The target is elongation factor 1-beta from Halobacteria, or possibly one domain of it: MAITDTDTEQTTTTVTAVLAVRIPDSAGDDLATDAECRLGRIEGVRAVTIDGLRDLEPRFTATLVTVAVTIESGAAVEDLREGLSDAVCVDTVDRLVANG

The starting binder is a nanobody, numbered sequentially along its chain: EVQLQASGGGLVQAGGSLRLSCAASGRTSIILLTAWFRQAPGKEREFVTAILSIGKVMSYTDSVKGRFTISRDNAKNTVYLEMNSLKPEDTAVYYCATAKELLFSLLYSTGLYDYWGQGTQVTVSS

Structure prediction before any mutation:
Amino acid sequence: MAITDTDTEQTTTTVTAVLAVRIPDSAGDDLATDAECRLGRIEGVRAVTIDGLRDLEPRFTATLVTVAVTIESGAAVEDLREGLSDAVCVDTVDRLVANG
Amino acid sequence: EVQLQASGGGLVQAGGSLRLSCAASGRTSIILLTAWFRQAPGKEREFVTAILSIGKVMSYTDSVKGRFTISRDNAKNTVYLEMNSLKPEDTAVYYCATAKELLFSLLYSTGLYDYWGQGTQVTVSS
Repeated sequence: MAITDTDTEQTTTTVTAVLAVRIPDSAGDDLATDAECRLGRIEGVRAVTIDGLRDLEPRFTATLVTVAVTIESGAAVEDLREGLSDAVCVDTVDRLVANG
Repeated sequence: EVQLQASGGGLVQAGGSLRLSCAASGRTSIILLTAWFRQAPGKEREFVTAILSIGKVMSYTDSVKGRFTISRDNAKNTVYLEMNSLKPEDTAVYYCATAKELLFSLLYSTGLYDYWGQGTQVTVSS
């Protein structure tokens, strides 16, 4: 089907993943809120839910926060993986799985 | 293999204060989250408050906000609950518990927490 943009039946994929996100120690927000904000700016991400924390690793001026996330995206899974992996704030992308 | 020892409970008059301690030993490096729960007679164990290993407070149940303060001393692997302006309805056995992972939907659920202390009795007389 050659339906262009805005067709609601085809526009959102739900993806779960485990991401290591670098949060500056100077950030004033709680870690989940800061991570949600940073991840929400990534191209292809329509919404982010931080489902949980898996790890907290102090680094020099930042904390590496490993989060379990649910992402709503309009992009193909491979494109989303690439966008997440290329984001400056994201150190690692693990267990990225599309859920219908 | 985390061992938790809760202490500091006792009998206090309404309006009084107590400070509870939860000392952790064993593999304390795996602790991500420490919480206090309480269980009044005839009731289910309920969430009171929790703190992350980095010292950030996650939540306070509404009935204790402004009266209770959770804090952490990383050097001693000990979490504290300072309880002020105590009321008879605060009477309960207080338990500390730790989790190695946090699922936010389970923050208030006993099932999230891997290790539990033995509890310490707090009794507030009117």

The site is a target strand running from I50 to L56, along with helix residues L31 and A32 and loop residue D29. All the structures and binding outcomes here come from computation, not measurement.

At the start, the binder's CDR3 lies along that strand, with L102 and F104 hydrogen bonding to its backbone and E101 forming a salt bridge with target R54. Binder L32 in CDR1 and L52 and I54 in CDR2 cover a hydrophobic patch formed by target L31, L53 and L56.

## Candidate 1

L to M at position 102 and S to D at position 105, versus the starting design: predicted to be weaker. Binder L102 rests on target L53, while S105 grazes target D51. The variant has no reliable pose, so its contacts are unknown. Methionine is still hydrophobic, but an aspartate beside target D51 could bring like charges together.

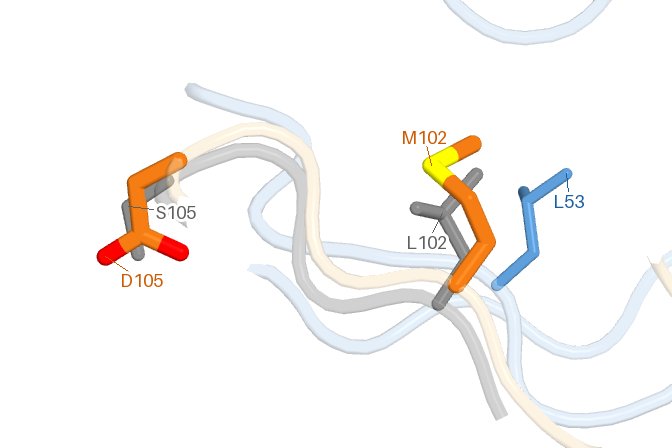
L to M at position 102 and S to D at position 105 near target L53, with old side chains gray, new ones orange and target residues blue. Each close-up shows one of several predicted models, with close polar atoms joined by dashes; the description keeps to bonds found in a majority of the models.

## Candidate 2

With F to I at position 104 and S to D at position 105, binding is expected to fall sharply. The binder's F104 ring spans target A32 and I50 through L53, and no convincing pose survives the edits. Branched isoleucine may cover that surface poorly, though D105 is again a suspect.

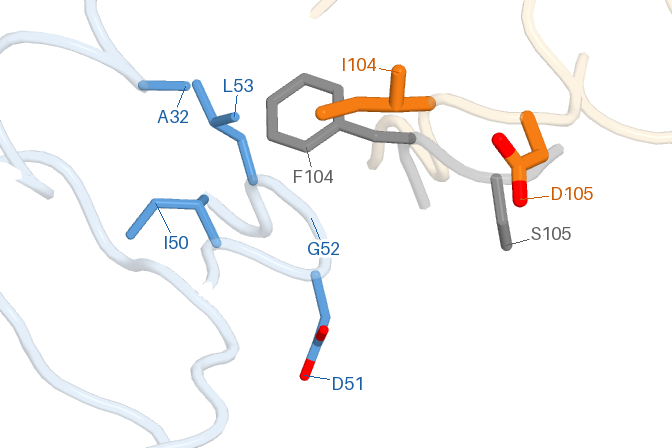
F to I at position 104 and S to D at position 105, with target A32 and I50 through L53.

## Candidate 3

After S to Y at position 53 and K to A at position 100, predicted binding is much weaker. Binder S53 only brushes target L56, and K100 only brushes target R54. Those slight contacts don't explain why the model can no longer place the binder, though tyrosine might crowd CDR2.

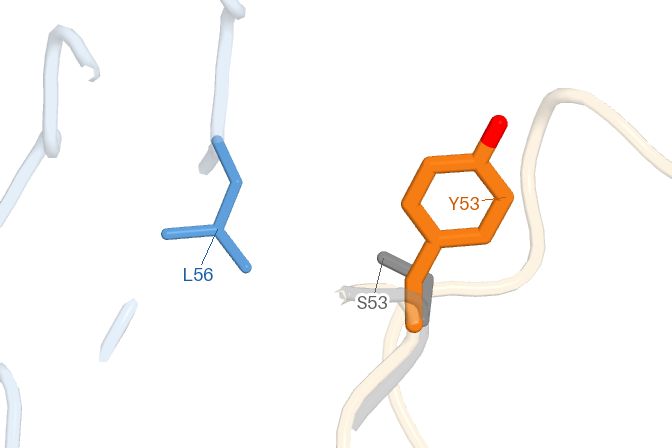
S to Y at position 53, overlaid on the earlier pose beside target L56.

## Candidate 4

If the binder takes L to Y at position 102 and L to Q at position 103, the modeled complex is far less stable. Binder L102 sits against target L53, with L103 skimming target D51 and G52. The new pose is uncertain, but a rigid ring at 102 could disturb the backbone pairing.

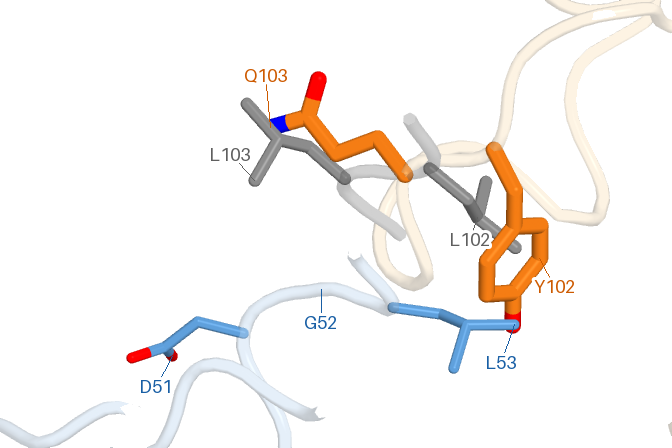
L to Y at position 102 and L to Q at position 103, with target D51, G52 and L53.

## Candidate 5

Modeling suggests that with K to L at position 56 and F to L at position 104, the binder loses much of its affinity. No dependable pose emerges. Leucine cannot replace the hydrogen bond from binder K56 to the target D29 backbone, and it lacks the flat face of F104. Either loss could matter.

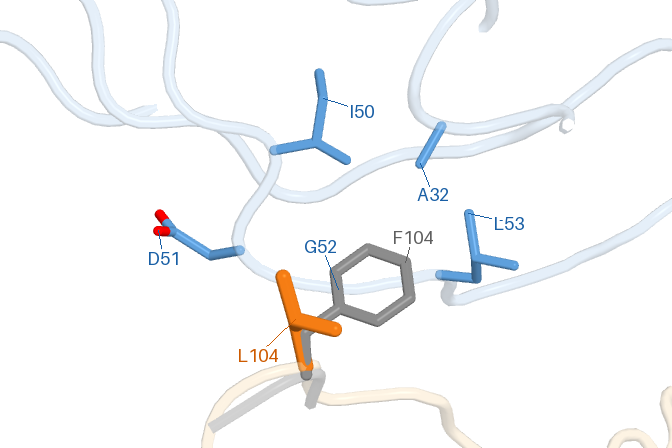
F to L at position 104, overlaid on the earlier pose with target A32 and I50 through L53.

## Candidate 6

A quick pass on F to Y at position 104 and T to V at position 110: predicted to help binding. Binder Y104 keeps the same packing and the backbone hydrogen bond to target D51, as suits a near-identical ring. Position 110 makes no lasting target contact before or after. The contacts don't explain the gain, but both edits carry forward as the best design so far.

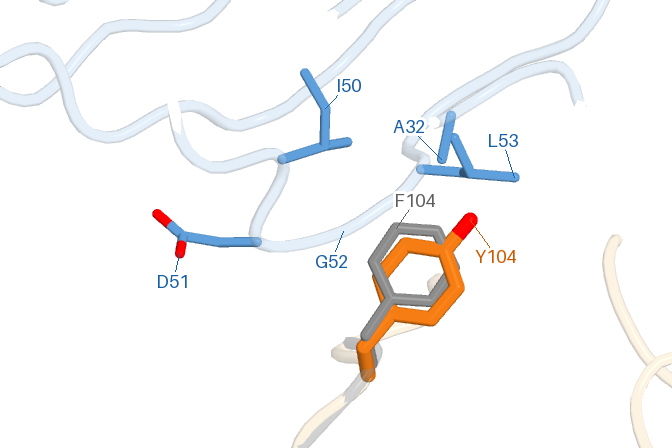
F to Y at position 104, with target A32 and I50 through L53.

## Candidate 7

L to I at position 33 and L to N at position 103, versus the best design so far: predicted to be stronger. Binder position 33 stays off the target, and N103 skims target D51 and G52 as leucine did. Nearby, binder L102 gains a backbone hydrogen bond to target R54, while Y104 stops packing against target D51. A small polar neighbor may let CDR3 settle differently, though neither edit is tested alone. Both are kept.

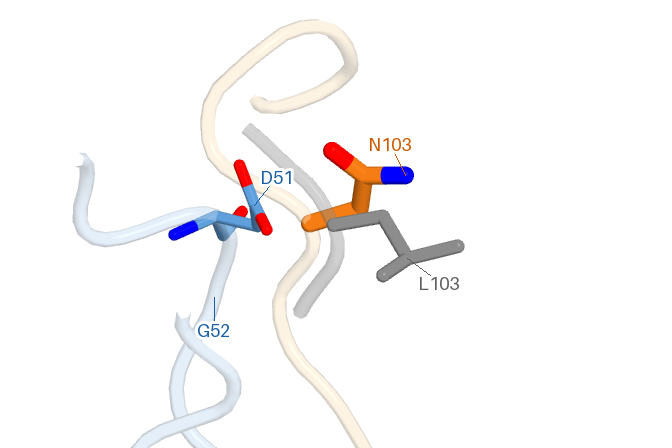
L to N at position 103, beside target D51 and G52.

## Candidate 8

Once M to I at position 58 and L to E at position 106 are included, binding is expected to drop steeply. Neither original binder residue holds a steady contact with the target, yet the variant has no trustworthy pose. The contacts offer no explanation.

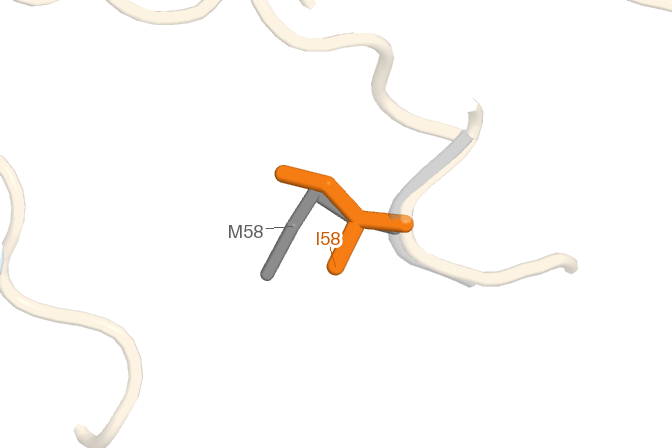
M to I at position 58, overlaid on the earlier pose, with no target residue close enough to draw.

## Candidate 9

Binding after L to M at position 102 and L to E at position 106 is predicted to be stronger. Binder M102 retains leucine's packing on target L53 and its backbone hydrogen bonds to target L53 and R54. E106 stays clear of the target, while binder N103 gains a hydrogen bond to target R54, which may account for the improvement.

Both edits join the best design so far. Each appeared earlier in a losing pair, which shifts suspicion toward their partners there, D105 and I58, without proving it.

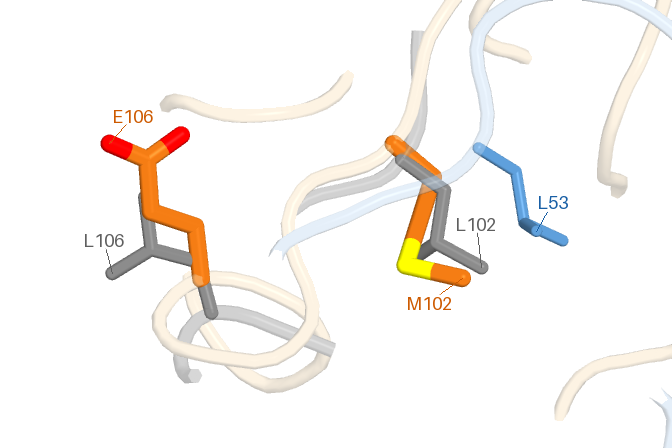
L to M at position 102 and L to E at position 106, with target L53.

## Candidate 10

Assuming the binder takes M to L at position 102 and Y to F at position 104, the complex is predicted to be less stable. Both reversions preserve their contacts, and F104 even regains packing against target D51. The contacts don't account for the loss, so M102 and Y104 stay, preferred as a pair.

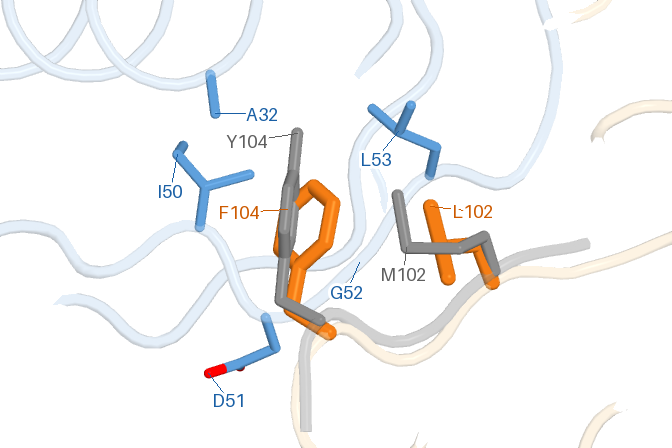
M to L at position 102 and Y to F at position 104, with target A32 and I50 through L53.

## Candidate 11

Modeling suggests that upon L to V at position 32 and L to I at position 52, affinity falls a long way. Both binder leucines press on target L53 and L56, and L32 also reaches target D55. The variant cannot be placed with confidence. Side chains that branch closer to the backbone may fit this patch poorly despite being hydrophobic.

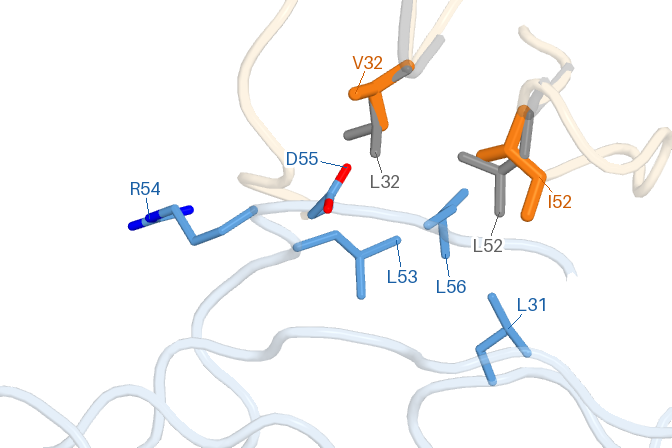
L to V at position 32 and L to I at position 52, overlaid on the earlier pose with target L31 and L53 through L56.

## Candidate 12

A first look at M to L at position 102 and N to L at position 103: predicted to hurt binding badly. Binder L102 still pairs with target L53, but both positions lose their hydrogen bonds to target R54. Candidate 10 also has L102, keeps its bond to R54 and suffers less, which points toward the loss of N103.

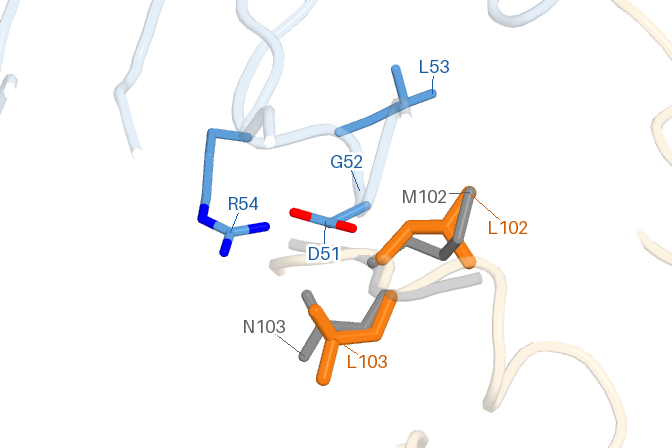
M to L at position 102 and N to L at position 103, with target D51 through R54.

## Candidate 13

L to F at position 32 and N to R at position 103, against the best design so far: far weaker in the prediction. No clear pose remains. Phenylalanine may be too bulky where binder L32 meets target L53 and L56, and arginine would put a positive charge where N103 bonds to the positive target R54.

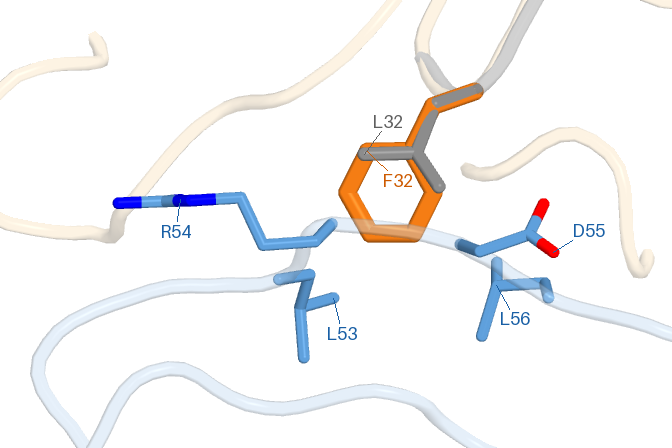
L to F at position 32, overlaid on the earlier pose with target L53 through L56.

## Candidate 14

With N to Y at position 103 and Y to F at position 104, binding is expected to decrease greatly. Yet binder Y103 still hydrogen bonds to target R54 and adds packing against it, while F104 matches the old contacts. The contacts leave this loss unexplained, and a bond to R54 is apparently not enough by itself.

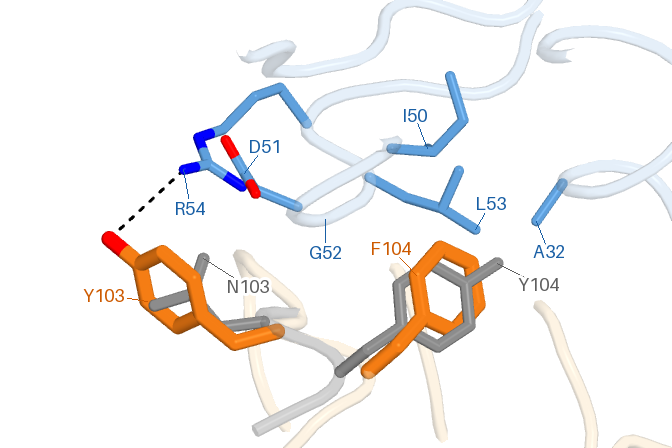
N to Y at position 103 and Y to F at position 104, with target A32 and I50 through R54.

## Candidate 15

After L to V at position 32 and Y to M at position 104, computed binding is much weaker, with no settled pose. Valine shortens the binder's reach toward target L53 and L56. Methionine swaps the ring lying across target A32, I50, G52 and L53 for a flexible chain. Both could loosen the packing.

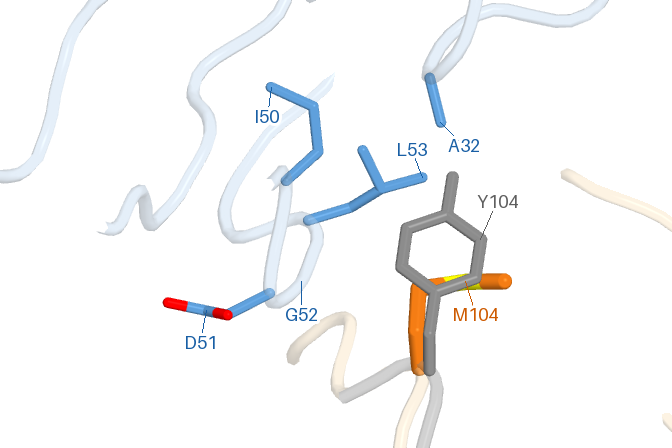
Y to M at position 104, overlaid on the earlier pose with target A32 and I50 through L53.

## Candidate 16

Given I to H at position 54 and M to W at position 102, the complex is predicted to be far less stable, and its pose is unresolved. Histidine brings a polar ring to where binder I54 meets hydrophobic target L56. Tryptophan, like tyrosine earlier, may be too large at 102 beside target L53.

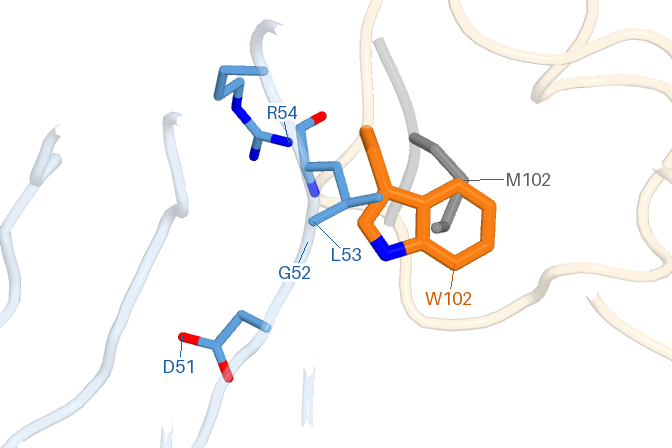
M to W at position 102, overlaid on the earlier pose with target D51 through R54.

## Candidate 17

Modeling suggests that with S to I at position 53 and Y to S at position 104, the binder loses a great deal of affinity and has no credible pose. Serine is too small to cover the surface under binder Y104. Isoleucine also adds bulk where binder S53 only grazes target L56, so the blame may be shared.

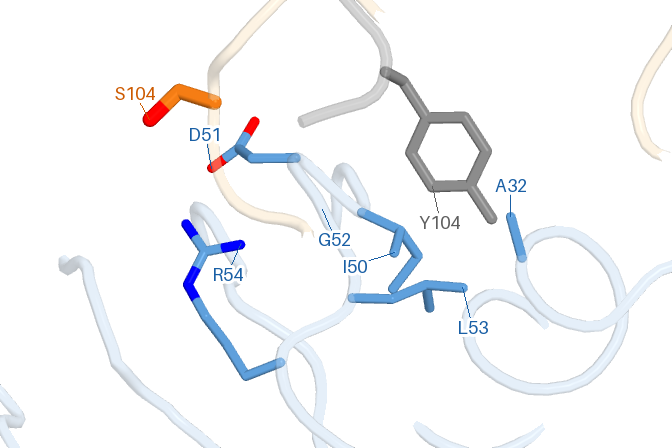
Y to S at position 104, overlaid on the earlier pose with target A32 and I50 through R54.

## The resulting design

Candidate 9 is the best overall, with a confidently modeled interface and far stronger predicted binding than the start. It carries I33, M102, N103, Y104, E106 and V110.

Its sequence is: EVQLQASGGGLVQAGGSLRLSCAASGRTSIILITAWFRQAPGKEREFVTAILSIGKVMSYTDSVKGRFTISRDNAKNTVYLEMNSLKPEDTAVYYCATAKEMNYSELYSVGLYDYWGQGTQVTVSS

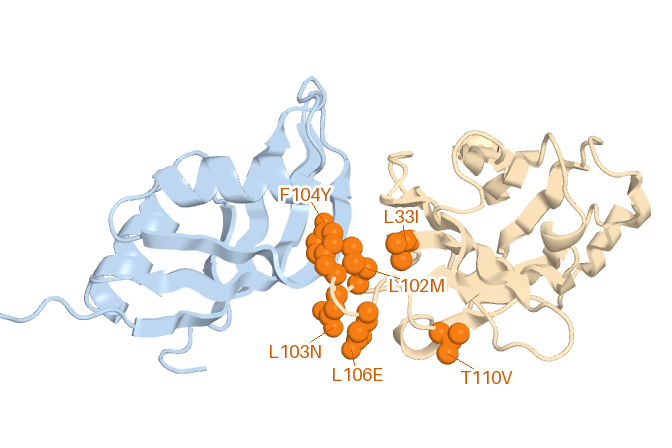
The whole final complex, with the target pale blue, the binder pale orange and the changed side chains as orange spheres.

The predictions favor a CDR3 that pairs with the target backbone at D51 and L53. On the binder, that goes with an aromatic ring at 104, tyrosine in the best design, and a slender hydrophobic residue at 102, methionine or leucine. Target R54 is met by the E101 salt bridge, the backbone at 102 and a small polar N103. Binder L32, L52 and I54 supply aliphatic packing around target L53 and L56, while K56 ends up against target L31.

The predictions disfavor non-aromatic residues at binder position 104, large rings at 102, aspartate at 105, bulkier residues at 53, and replacing N103 or the aliphatic residues at 32, 52 and 54. Every candidate changes two positions at once, so these preferences for individual residues remain inferences.